The starting design was a nanobody of 124 residues, and it sat with all three CDR loops against a largely helical face of its target, an SKP1 component POZ domain-containing protein from the grasses (Poaceae).

The target sequence, possibly just one domain of that protein: MAERSDTEADFVVLRCFDGEEFRVPSALARRSEVVTAGVGAGERVVPVPGAVAGRVLAAVIAYWANRDGAAAADAGRYDEEYVAGLSHDMRVDVINAAYHLNERSLLELFA

The starting nanobody: EVQLVESGGGVVQPGGSLRLSCAASGFEIFVLNMYWYRQAAGIERELIAAISVFGNIKYVDSVKGRFTISRDNSENTMYLQMNSLRAEDTGLYYCARSRRGGKFDVDPEDAGSWGQGTLVTVSS

Every structure and outcome here was computed rather than measured, by comparing predicted interfaces. Numbering runs sequentially along each chain, without an antibody scheme.

In the binder's CDR1, E28 made a salt bridge to target R23, F30 lay against target F22, A58 and I61, and V31 covered target A62 and A65 while its backbone hydrogen-bonded to N66. In CDR2, V53 met target A62, F54 rested on target Y82, G85 and L86, and N56 hydrogen-bonded to the G85 backbone. In CDR3, the G101 backbone bonded to target N66 and Y78, and F104 nestled among target N66, Y78, E81 and Y82. This was our first baseline, meaning the best design so far.

Round one was V31→A + K103→R + V106→F, and what it did, basically, was reduce predicted binding. Binder V31 had covered two target alanines, whereas K103 only grazed target E81 and V106 had no lasting partner. The variant could not be placed reliably. Trimming the valine was a plausible cause, though three edits came together.

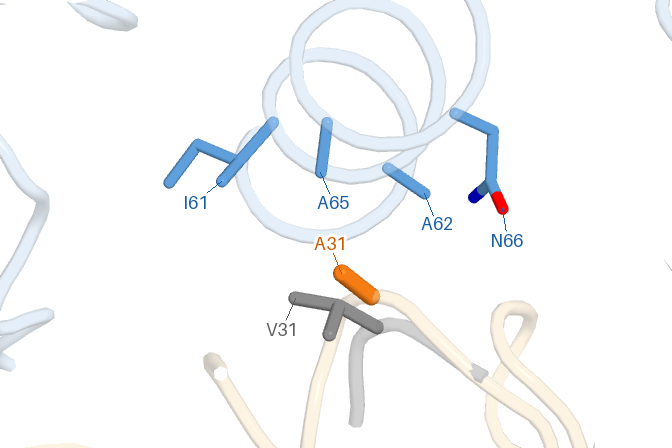
V31→A near target A62, A65 and N66, with the old side chain gray, the new one orange and the target's residues blue. Here and below, any dashes link polar atoms that lie close in one sampled model; the description keeps to bonds found in a majority of the models.

In round two, G101→L + K103→E gave a loss in predicted affinity, and no trustworthy pose emerged. Glycine lets a backbone come close, so leucine may have disturbed the bonds from binder G101 to target N66 and Y78. The new glutamate could also have been repelled by target E81.

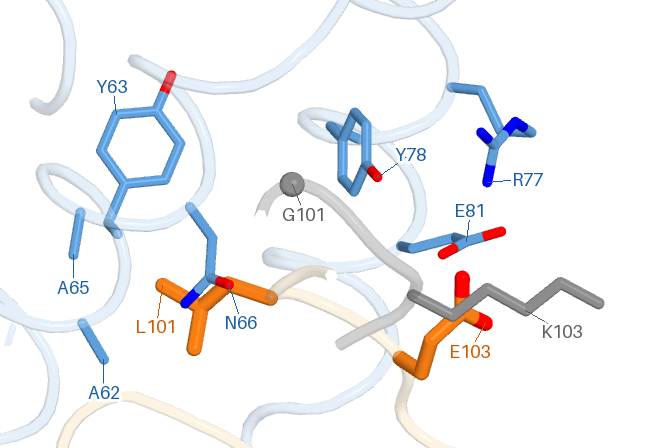
G101→L + K103→E laid onto the baseline pose, near target N66, Y78 and E81.

With F54→Y in round three, predicted binding held. The tyrosine kept the ring's contacts with target Y82, G85 and L86 and added a hydrogen bond to the Y82 backbone. Perhaps that bond only repaid the cost of taking a hydroxyl out of water. The baseline kept its phenylalanine.

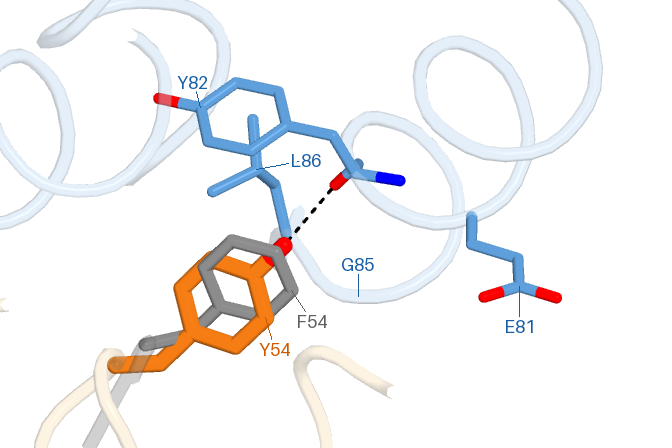
F54→Y beside target Y82, G85 and L86.

Round four entered V53→F + R100→Q + F104→M, a predicted regression from the baseline. The model found no dependable placement. Phenylalanine may have been too bulky where valine had met target A62, but the binder also lost the F104 ring beside target Y78 and Y82, and an arginine that had brushed target A65 and N66.

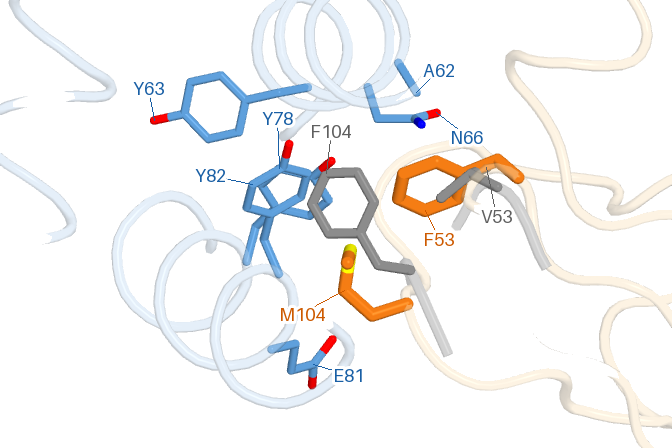
V53→F and F104→M with target A62, N66, Y78 and Y82.

What R100→Y + F104→E did in round five was weaken modelled binding, leaving the pose uncertain. Binder R100 had been only lightly engaged, while F104 had lain against the target's aromatic rings and E81. A carboxylate would probably suit those neighbours poorly, although this pair did not isolate it.

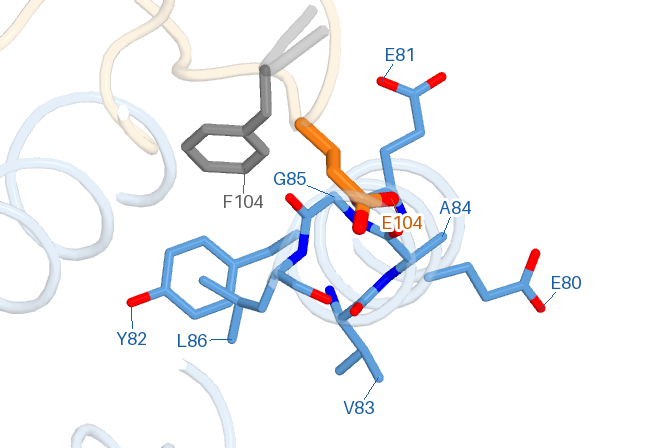
F104→E laid onto the baseline pose, near target E81, Y82 and G85.

The round six variant, R100→S + G101→F, showed a drop in predicted affinity, with no reliable contacts to inspect. As in round two, a large side chain replaced the glycine whose backbone reached target N66 and Y78. That suggested little room at this turn, though each time another edit came along.

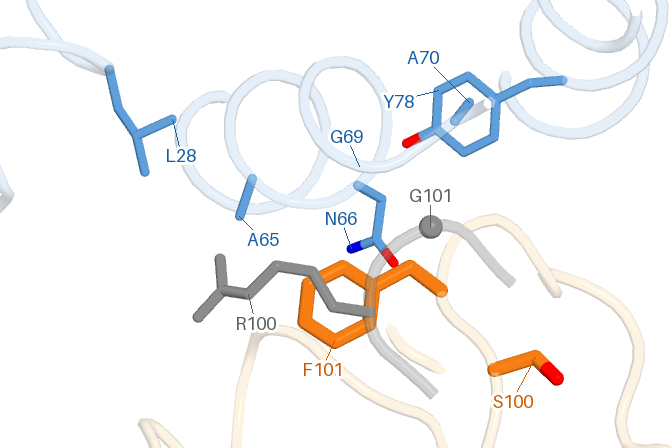
R100→S + G101→F near target A65, N66 and Y78.

Under F30→L + F54→V in round seven, computed binding worsened. One binder ring had lain on target F22, A58 and I61, the other on target Y82, G85 and L86. The replacements were still hydrophobic, but presumably covered these patches less well, and the model could not settle the complex.

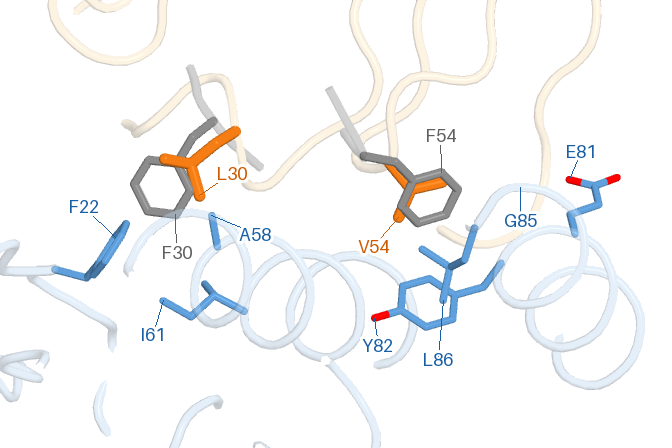
F30→L + F54→V with target F22, A58, I61, Y82 and L86.

Round eight brought V53→I, a large predicted improvement on the baseline. Valine had touched target A62, and isoleucine, one carbon larger, kept that contact and reached target Y82 too. The pose shifted, so that binder R100 came to lie on target Y78 while binder F104 left target N66, E81 and Y82. The extra carbon seemed to fill a hydrophobic gap and reseat the nanobody. This edit stood alone, so it earned the credit, and it was carried forward.

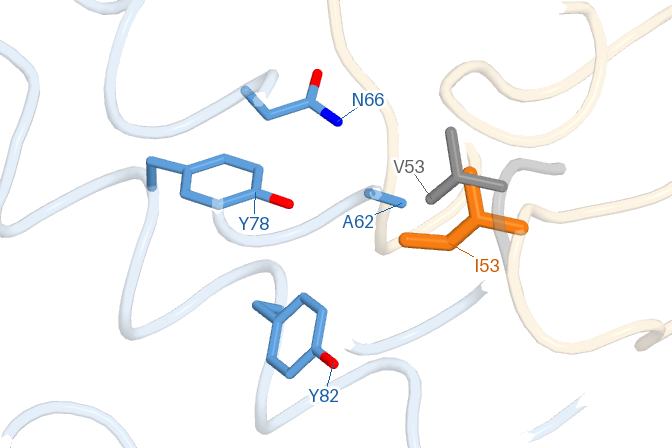
V53→I among target A62, N66, Y78 and Y82.

Round nine tried F54→D + G102→K, and what that did was cut predicted binding sharply. In the new baseline, binder F54 touched target A59 and M90 as well as Y82, G85 and L86, while binder G102 merely skimmed target E81. The variant had no credible pose. Burying a charge in that greasy pocket was the likelier problem, though the lysine may have contributed.

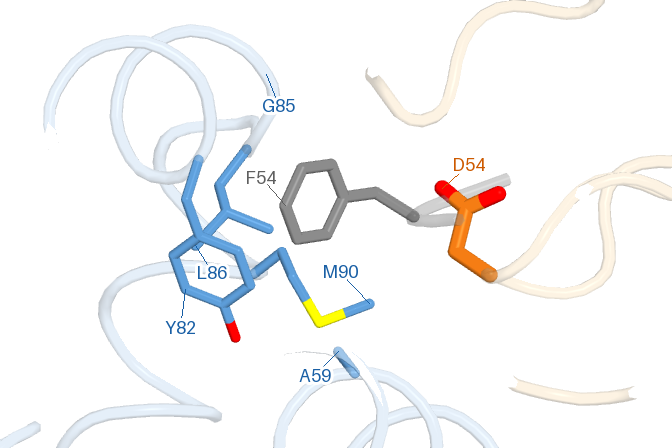
F54→D with target A59, Y82, G85, L86 and M90.

In round ten, L32→Y + F104→L yielded a gain in predicted affinity. Binder position 32 just grazed target N66 with either side chain, and position 104 had no stable contact before or after. Elsewhere, binder K103 settled onto target G85 and binder V31 left target A62. These contacts did not explain the gain. Both edits joined the baseline.

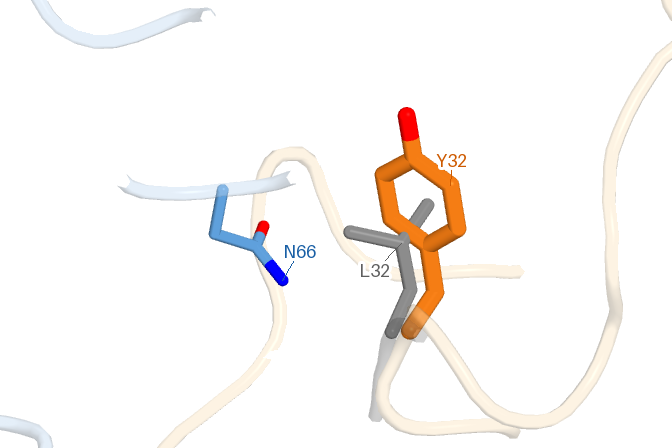
L32→Y beside target N66.

With E28→L + A111→M in round eleven, expected binding declined. Binder E28 no longer held a steady partner by then, and leucine only brushed the target's V24 and L28. Binder position 111 made no lasting contact either way. Binder V31 regained target A62, but binder N56 and K103 both lost hold of target G85, which may have outweighed it. The baseline stayed as it was.

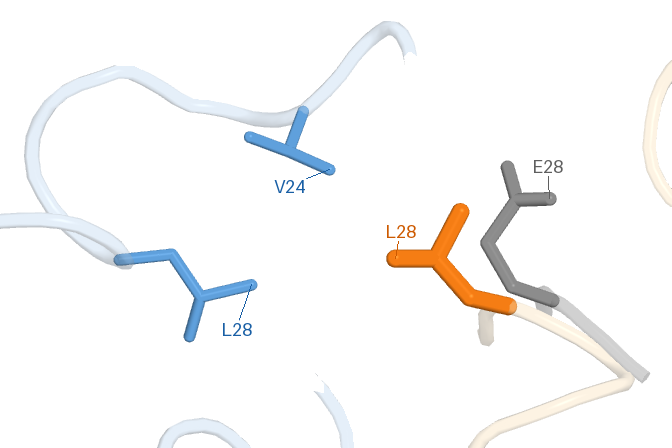
Binder E28→L near the target's V24 and L28.

The entry for round twelve was F54→V + R100→G, a large predicted regression with no convincing pose. Valine was probably too short for the pocket between target A59, Y82 and M90. Binder R100, although close to the like charge of target R77, had lain on Y78 and formed a salt bridge with E81, and glycine could supply neither contact. Either loss could have mattered.

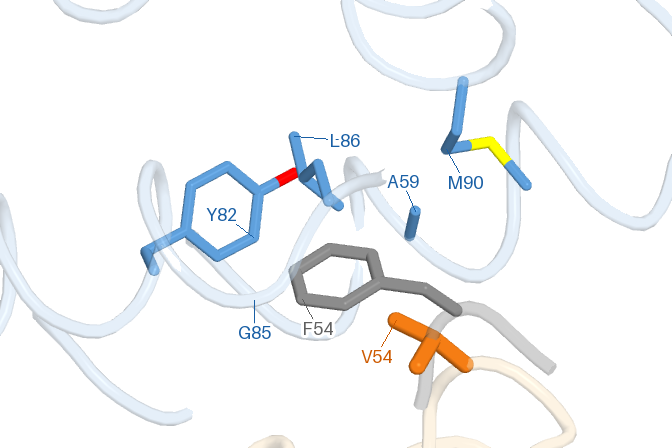
F54→V with target A59, Y82, G85, L86 and M90.

What V31→A + K103→R + V106→Y did in round thirteen was lower modelled binding greatly. The alanine kept the backbone bond to target N66 but touched A62 instead of A65. The arginine gave up target G85 and barely reached E81, and the tyrosine found no steady partner. The pose moved: binder R100 paired with target D68 and binder L104 met target N66 and Y78, while I53 lost target Y82 and F54 lost target A59 and M90. The new CDR3 contacts apparently could not make up for loosening CDR2.

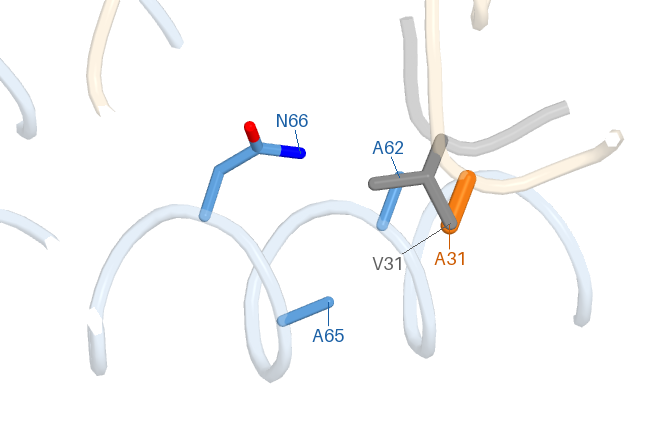
V31→A beside target A62, A65 and N66.

Round fourteen's variant, N56→D + R100→H, produced a steep loss in predicted affinity and could not be positioned with confidence. Binder N56 had hydrogen-bonded to the target G85 backbone, and aspartate lacks its donor group. Histidine, shorter than arginine and mostly neutral, would likely give up the salt bridge to target E81.

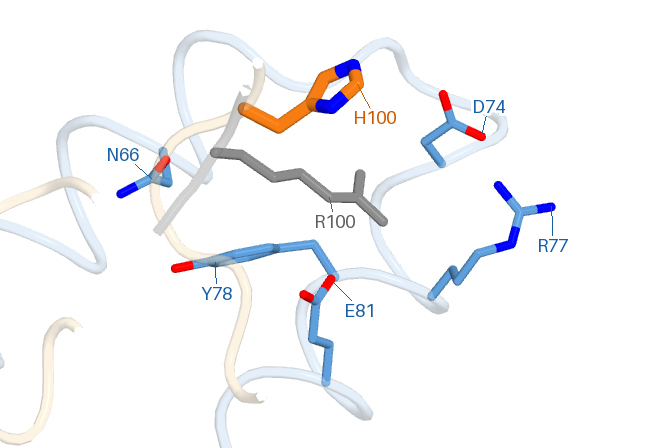
R100→H laid onto the baseline pose, near target R77, Y78 and E81.

With R100→H + K103→R in round fifteen, predicted binding fell a long way, and the pose was again unresolved. The swap at binder 103, which had touched target G85, preserved the charge, so it was tempting to blame histidine's weaker hold on target Y78 and E81. But K103→R had appeared only in losing variants too, so neither edit could be cleared.

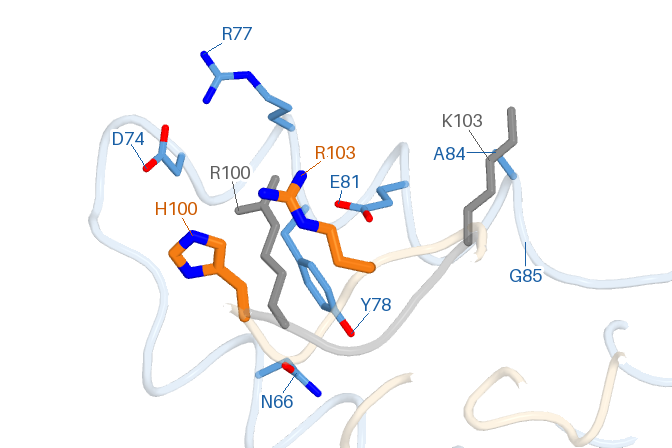
R100→H + K103→R laid onto the baseline pose, near target Y78, E81 and G85.

Round sixteen entered E28→L + Y32→L + A111→M, a predicted improvement that became the baseline. Binder L28 now rested on target V24, where glutamate had held nothing. Position 32 still only grazed target N66, and 111 remained unengaged. Binder V31 gained target I61 and A62, and the F54 backbone bonded to target R55, although binder N56 lost its bond to target G85. This variant differed from round eleven's only at binder 32, so leucine was favored over tyrosine in that setting, perhaps by letting CDR1 sit closer.

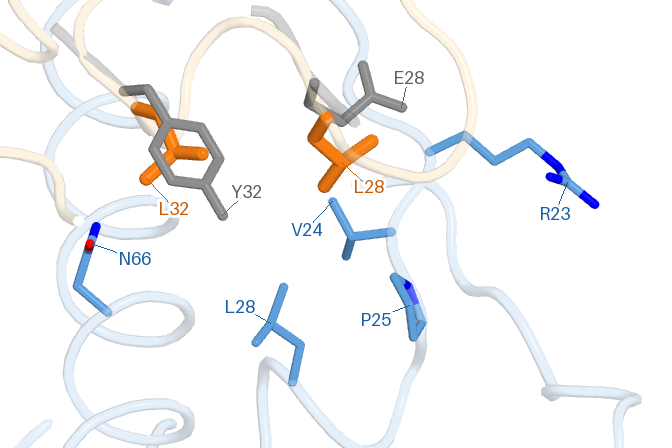
Binder E28→L and Y32→L with the target's R23, V24, L28 and N66.

That design was the best overall, with far better predicted binding than the start. Its net edits were E28→L + V53→I + F104→L + A111→M.

Its sequence: EVQLVESGGGVVQPGGSLRLSCAASGFLIFVLNMYWYRQAAGIERELIAAISIFGNIKYVDSVKGRFTISRDNSENTMYLQMNSLRAEDTGLYYCARSRRGGKLDVDPEDMGSWGQGTLVTVSS

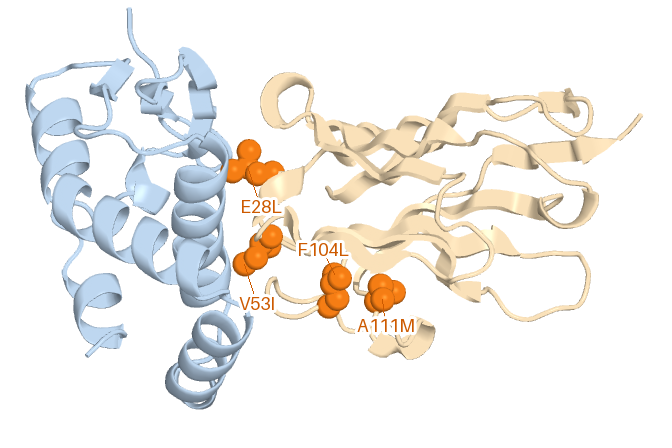
The whole final complex, with the target pale blue, the binder pale orange and the side chains that differ from the start as orange spheres.

So what did this target want from a binder? The predictions favored closely fitted hydrophobic side chains along its helices. The clearest case was isoleucine at binder 53, spanning target A62 and Y82. Next to it they favored an aromatic ring at 54, in the pocket of target A59, Y82, G85, L86 and M90, with tyrosine matching phenylalanine in the starting pose. In CDR1, the best design kept phenylalanine at 30 against target F22, A58 and I61, and valine at 31 over target I61, A62 and A65. Leucine at 28 came out ahead only alongside leucine at 32.

In CDR3, the predictions favored arginine at 100, lying on target Y78 and pairing with E81, and glycine at 101, with its backbone bonded to target N66 and Y78. They disfavored variants that shrank binder 30, 31 or 54, put an acid at 54 or near target E81, crowded 53 or 101 with a bulky residue, or replaced R100. Those warnings all came from combined edits, so each was less certain than the case for I53.